# Side-chain changes in a minibinder against PilT

The starting design is a 65-residue helical minibinder directed at the bacterial twitching motility protein PilT.

Target sequence: MRILLDTHAFLWWLDGDEQLPPTCRGLIADEGNEVLISAASAWEISTKVRIGKLPGAEEVAAELPEIVAMQGFDPLPISVAHAQRAGALPGPHRDPFDRMLAAQAQAESVAIVSNDPAFDGFGVPRIWDQAERSDERGIPRSTPKKRRR

Starting binder sequence: NRMTFEEFRERVLVNGRRLFRRIREEGEPTEADRRAVEVYRRQLARFRERFGVDPEIEEEFGSEV

This is the structural model for those sequences.
């Protein structure tokens, strides 16, 4: 499947941070999946490192294209159509990086890996705690397939 | 960083498989591909420093790095 990582999910993956749930780690590690990294996340990381809001990510920011390639992830450029969609998304003002990620997920017809429920408000399928949530034993699994109706 | 042996080992294997498969599918390595391989070599060196030589990683990627 094709999935888009939000910026925090990408950084947590790189860091081995446990805030990224095991199910998400499994999806990202699965060689059968195409993992997309948006140019918006590259912009967000580079900006936040420059202004001192992302300590410890200096090497990531300095080698971001190479790290994306080394992970075997697909860079997702921003098109004019993506930007038009991002600007037109309804709802309260939000971080322009998040609006771009939502617009791109819609345009590419992919789910986003994110712990931020705001993406639900944009109507973007979100992966964080899905079918594997009921994997704790004794508890039935959730509905096997997300409803699209 | 915070990865256990199993996590870091899996990461090195997955990254190497993805990276070198992509390079093979492109036909000829670009300058960006060469830089990505250098980043991978540093990741592998960090793994070796922390955990030593892993037989599967060396078998699969020993000739690539």
């Amino acid at each position: 499947m094709r999935i888009l990582l939000d910026t925090h999910a990408f950084l947590w993956w790189l860091d081995g941070d446990e805030q990224l749930p095991p199910t998400c780690r499994g999806l990202i590690a699965d060689e059968g999946n195409e993992v997309l990294i948006s140019a918006a996340s590259a912009w967000e990381i580079s900006t936040k490192v420059r202004i001192g809001k992302l300590p410890g990510a200096e090497e990531v920011a300095a080698e971001l294209p190479e790290i994306v390639a080394m992970q075997g992830f697909d860079p997702l450029p921003i098109s004019v159509a993506h930007a038009q969609r991002a600007g037109a998304l309804p709802g309260p003002h939000r971080d322009p990086f998040d609006r771009m990620l939502a617009a791109q997920a819609q345009a590419e017809s992919v789910a986003i890996v994110s712990n931020d429920p705001a993406f639900d408000g944009f109507g973007v399928p979100r992966i964080w705690d899905q079918a594997e949530r009921s994997d704790e034993r004794g508890i039935p699994r959730s509905t096997p397939k997300k409803r699209r109706r | 960083n915070r990865m256990t042996f199993e996590e870091f080992r899996e990461r090195v294997l997955v990254n190497g498989r993805r990276l070198f498969r992509r390079i093979r599918e492109e036909g000829e390595p670009t300058e960006a591909d060469r830089r990505a391989v250098e980043v991978y070599r540093r990741q592998l060196a960090r793994f070796r420093e922390r955990f030593g030589v892993d037989p599967e990683i060396e078998e699969e990627f020993g000739s690539e790095v």

The binder's first two helices lie against the target around its M70. Helix 1 also hydrogen-bonds to the target's backbone, while arginines on helix 2 pair with the target's E59, E63 and E66. The binder's N-terminal loop reaches target D15 and D17. All structures and binding outcomes here are predictions, with no experimental measurements behind them. Each candidate is built from the working design, the best one so far, and compared with it.

## S63P

Binder S63, in helix 3, has no lasting contact with the target. For S63P, the predicted outcome is essentially unchanged affinity. Proline makes no lasting contact either, which probably explains the tolerance, and serine stays.

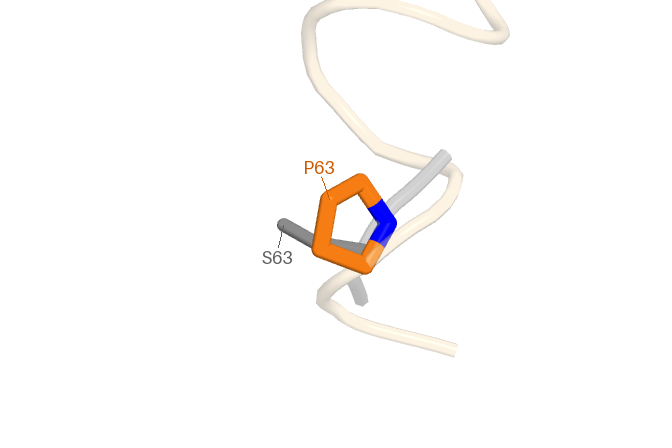
S63P, with the old side chain gray and the new one orange; target residues, blue in close-ups, are too distant to appear. Each close-up shows one of several predicted models, with close polar atoms joined by dashes; a bond that most other predictions lack is treated as absent in the text.

## R11A

Binder R11, in helix 1, lies against target W13 and hydrogen-bonds to its backbone. When R11A is applied, binding should weaken greatly. The candidate cannot be placed reliably on the target, plausibly because alanine can neither cover the tryptophan nor supply the side-chain hydrogen bond.

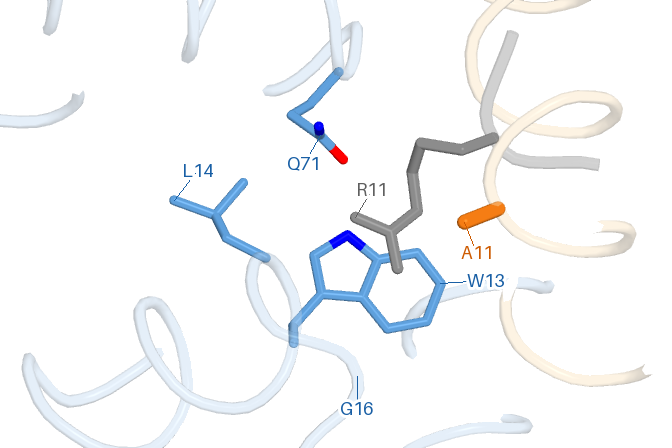
R11A beside target W13, L14, G16 and Q71.

## N15F

Binder N15, in helix 1, rests on target M70 and Q71. Against the working design, the N15F candidate is predicted to be the weaker binder. Phenylalanine keeps both partners and adds target W13, and binder R18 gains a hydrogen bond, but binder M3, R17 and Q43 lose contacts. The ring may shift how the binder sits.

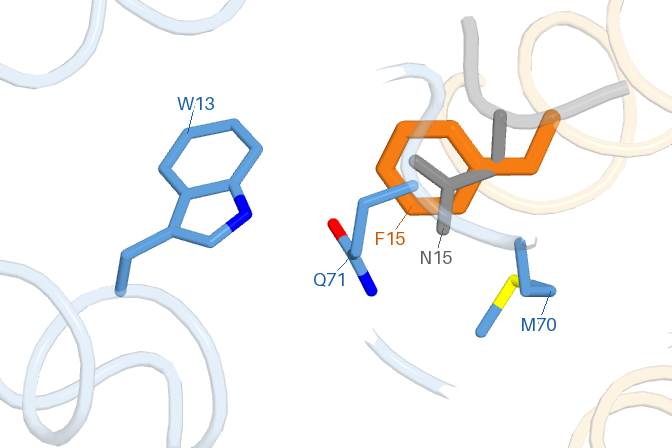
N15F with target W13, M70 and Q71.

## R35K

Binder R35, in helix 2, leans on target E66 and forms a salt bridge with it. R35K is computed to have little effect on binding. Lysine still touches E66 without the bridge, suggesting that this pairing matters little. Arginine is retained.

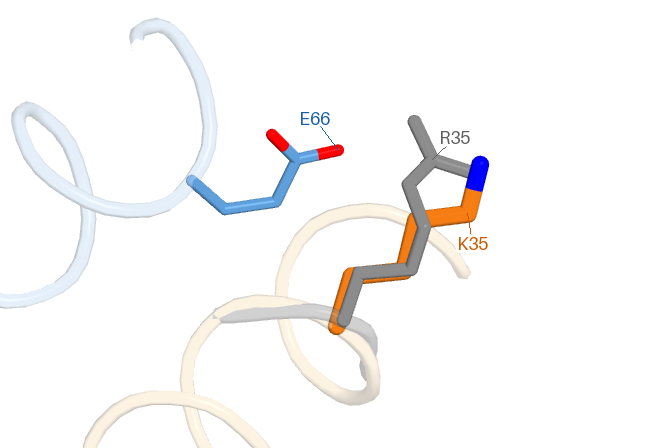
R35K next to target E66.

## R35F

R35F replaces the same partner of target E66 with an aromatic ring. In predicted binding, this makes the candidate inferior to the working design. No dependable placement emerges; a rigid hydrophobic ring may sit poorly beside the glutamate.

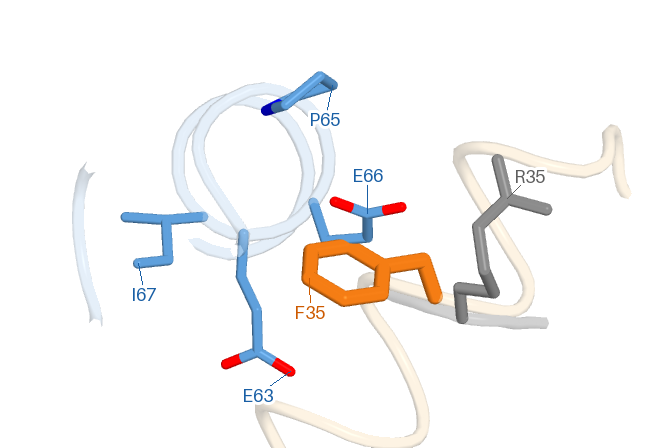
R35F overlaid on the earlier pose, with target E63, P65, E66 and I67.

## R35I

R35I puts a branched aliphatic side chain where arginine meets target E66. The candidate is expected to bind far worse than the working design, and its position is uncertain. Since lysine gives up the salt bridge harmlessly, isoleucine's hydrophobic bulk close to the helix backbone is the likelier cause.

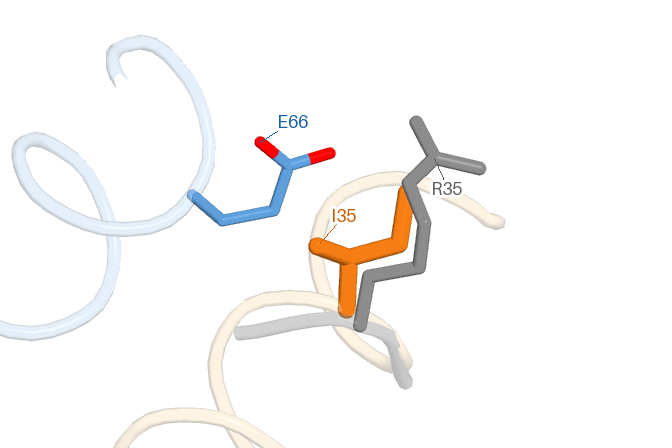
R35I overlaid on the earlier pose, beside target E66.

## R22L

Binder R22, in helix 1, hydrogen-bonds to the backbone of target G72 and F73 and pairs with target D74. For R22L, the predicted outcome is a loss of affinity. Leucine only grazes G72, and the missing polar interactions probably account for the decline.

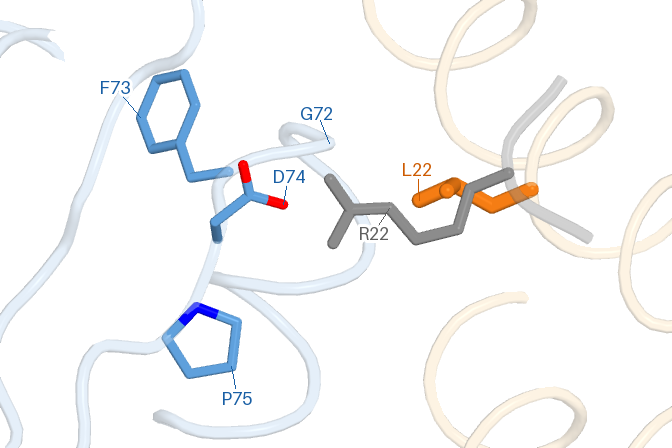
R22L with target G72, F73, D74 and P75.

## R18F

Binder R18, in helix 1, hydrogen-bonds to the backbone of target I28 and D30 and touches target G72. With R18F applied, binding should weaken. The new contacts are uncertain, but phenylalanine cannot donate hydrogen bonds to backbone carbonyls as arginine does, which is a likely reason.

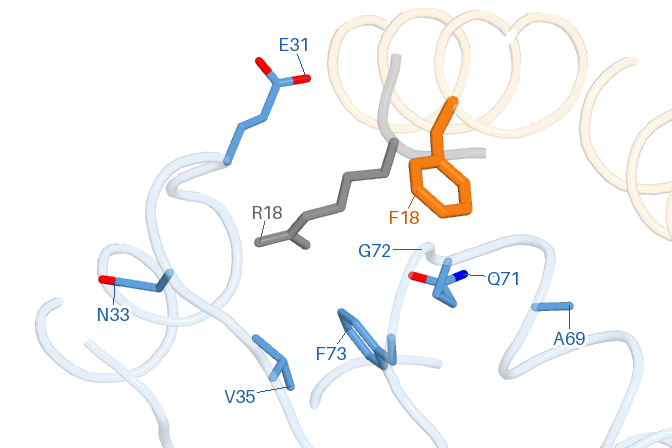
R18F among target E31, N33, V35, G72 and F73.

## R18Y

R18Y exchanges that same backbone-binding arginine for a ring bearing a hydroxyl. This candidate is modelled as much the weaker binder and has no trustworthy pose. One hydroxyl apparently cannot replace arginine's several donors, although the contacts do not explain why tyrosine fares worse than phenylalanine.

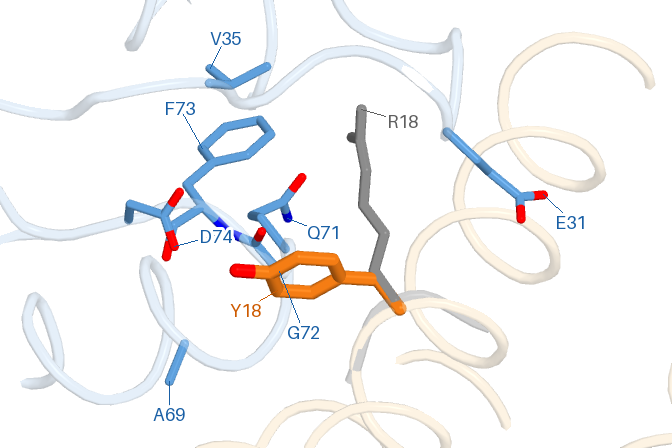
R18Y overlaid on the earlier pose, near target E31, V35, G72 and D74.

## Q43W

Binder Q43, in helix 2, sits against target M70. Q43W is predicted to be unfavorable for binding. Tryptophan touches M70 but finds no new partner, while binder R17 loses target E31. The extra bulk may nudge the binder out of position.

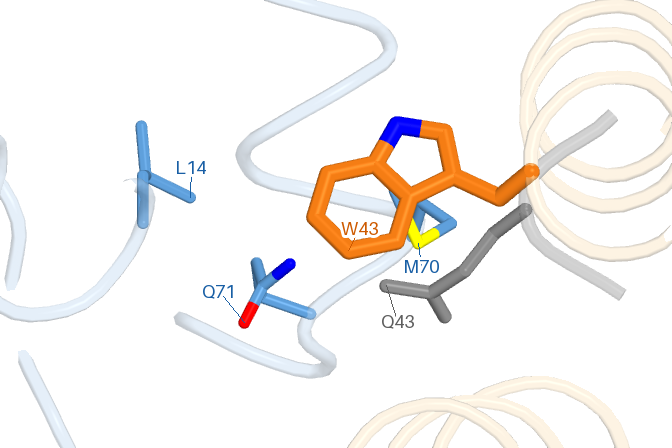
Q43W with target L14, M70 and Q71.

## T4N

Binder T4, in the N-terminal loop, makes no persistent target contact. In predicted binding, T4N makes the candidate superior to the working design, and it is carried forward. Asparagine has no persistent contact either, but binder N1 gains a backbone hydrogen bond to target D15, and binder R2 settles against target D15 and D17. The benefit seems indirect, perhaps arising from the loop's conformation.

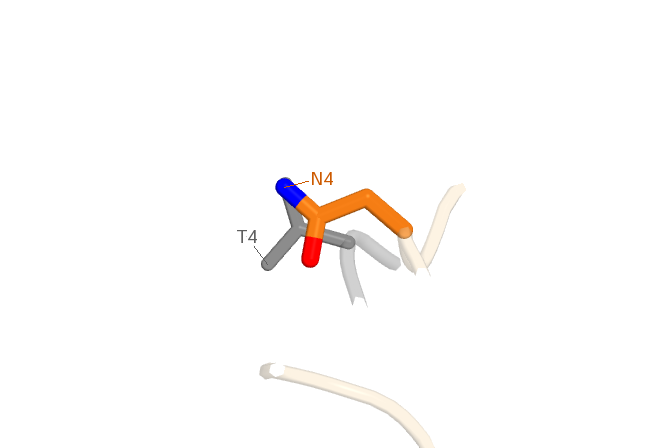
T4N, with no target residue near enough to be drawn.

## A36N

Binder A36, in helix 2, meets target A69. The A36N candidate is expected to bind far worse than the working design. Its placement is unreliable, possibly because a larger, polar side chain does not fit where the two helices approach closely.

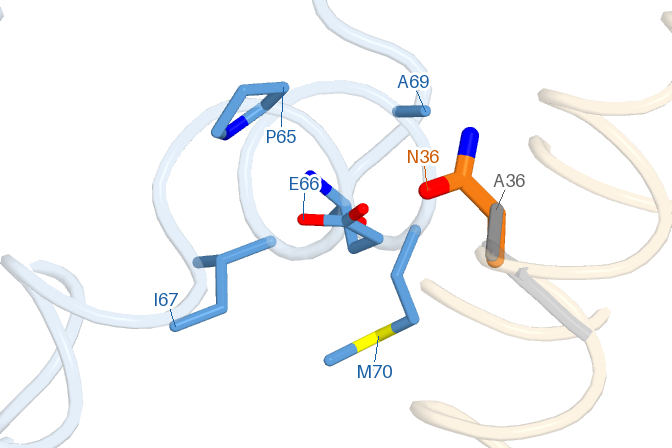
A36N overlaid on the earlier pose, with target E66, A69 and M70.

## M3K

Binder M3, in the N-terminal loop, only brushes target L14, D15 and G16. For M3K, the predicted outcome is a large loss of affinity, with no clear bound arrangement. Such light contacts do not explain a loss this large; the new charge may disturb the loop.

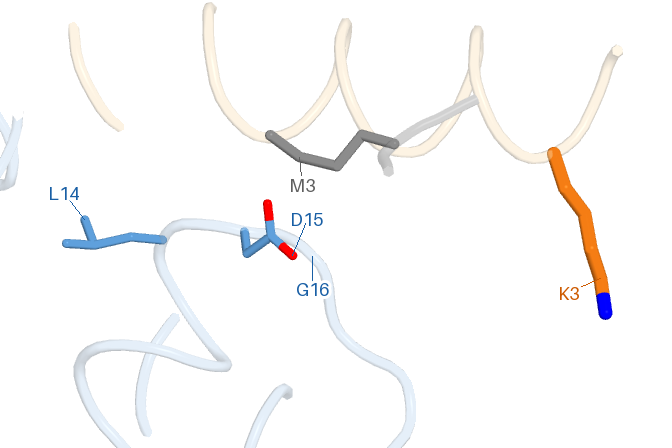
M3K overlaid on the earlier pose, with target L14, D15 and G16.

## R35A

R35A shortens the binder arginine paired with target E66 to a methyl group. When it is applied, binding should remain about the same. Alanine scarcely reaches E66, while binder A36 gains contact with target M70. The salt bridge again looks dispensable, though the working design keeps arginine.

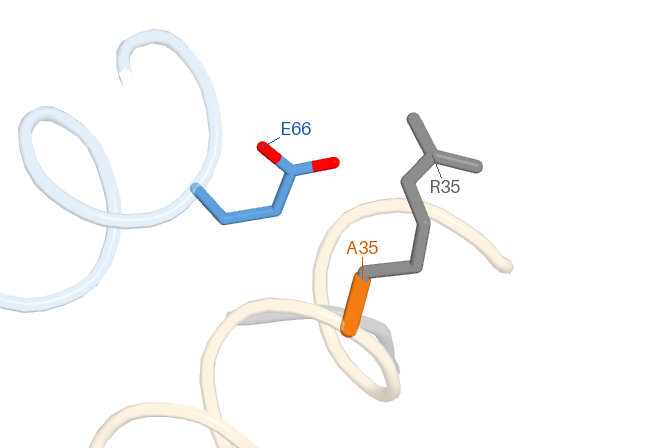
R35A beside target E66.

## V39W

Binder V39, in helix 2, nestles against target E66 and M70. The V39W candidate is predicted to be by far the weaker binder. No credible pose results, suggesting that tryptophan overfills the space that valine occupies.

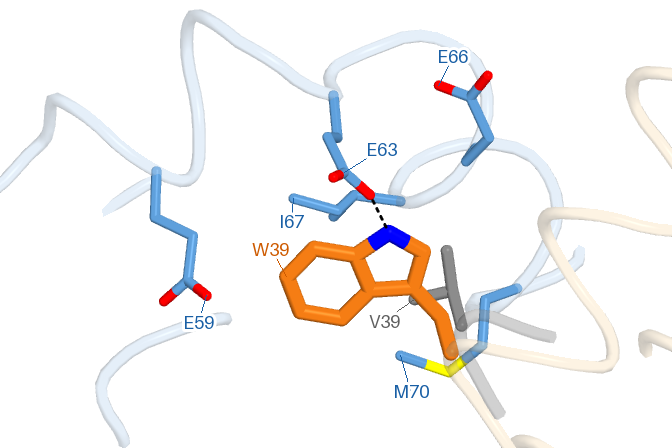
V39W overlaid on the earlier pose, with target E63, E66, I67 and M70.

## N15Q

N15Q lengthens the binder amide lying on target M70 and Q71 by one methylene. The change is computed to be unfavorable for binding. Glutamine keeps both contacts, but binder N1 loses its hydrogen bond to target D15, and binder R2 its packing against target D17. As with phenylalanine, added size here seems to disturb contacts elsewhere.

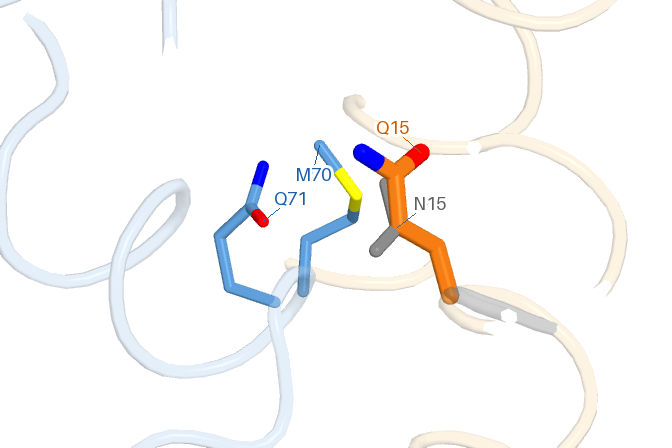
N15Q with target M70 and Q71.

## A32L

Binder A32, in helix 2, has no consistent contact with the target. In predicted binding, A32L makes the candidate superior to the working design, and it is kept. Leucine reaches target P65, E66 and A69, and binder A36 now also touches target M70. The longer hydrophobic side chain probably extends the packing along the target helix.

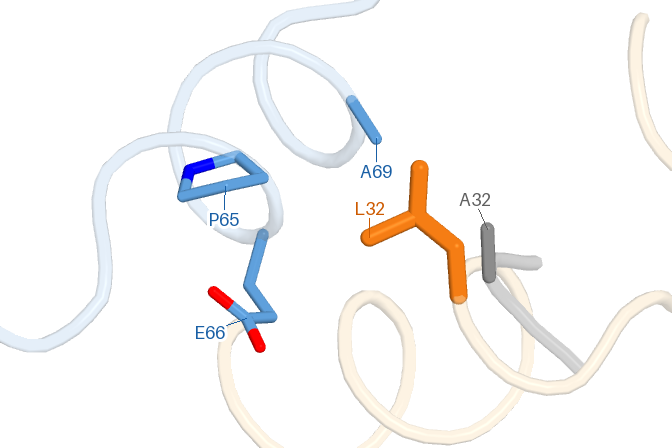
A32L with target P65, E66 and A69.

## The design carrying T4N and A32L

The best design overall combines T4N and A32L. It is predicted to bind far better than the starting design, and its interface is modelled with confidence.

Final binder sequence: NRMNFEEFRERVLVNGRRLFRRIREEGEPTELDRRAVEVYRRQLARFRERFGVDPEIEEEFGSEV

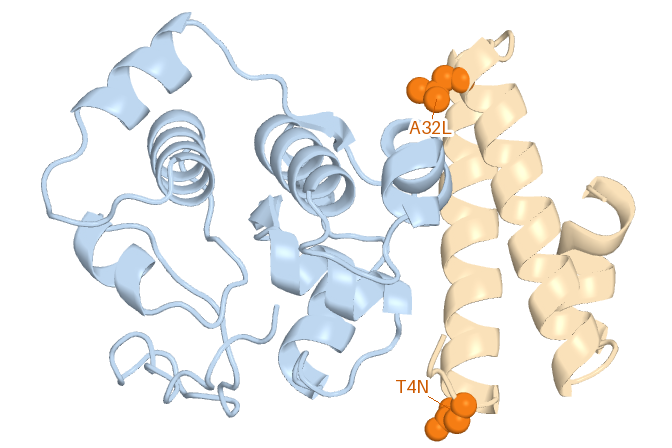
The whole final complex, with the target pale blue, the binder pale orange and the side chains changed by T4N and A32L as orange spheres.

## What PilT asks of a binder

The predictions favor a close fit around target A69 and M70, supplied by binder N15, L19, A36, V39, Y40 and Q43. Every enlargement tried at binder positions 15, 36, 39 and 43 lowers predicted binding, whereas leucine at position 32 adds packing where there was none.

They also favor arginine at binder positions 11, 18 and 22, where it hydrogen-bonds to the target's backbone, over the aliphatic or aromatic replacements tried. Binder R2, R21, R42 and R46 pair with acidic target residues, although their individual importance is untested. Position 35 accepts arginine, lysine or alanine, but phenylalanine and isoleucine are best avoided. In the binder's N-terminal loop, the predictions favor asparagine at position 4 and methionine over lysine at position 3, even though neither makes much direct contact.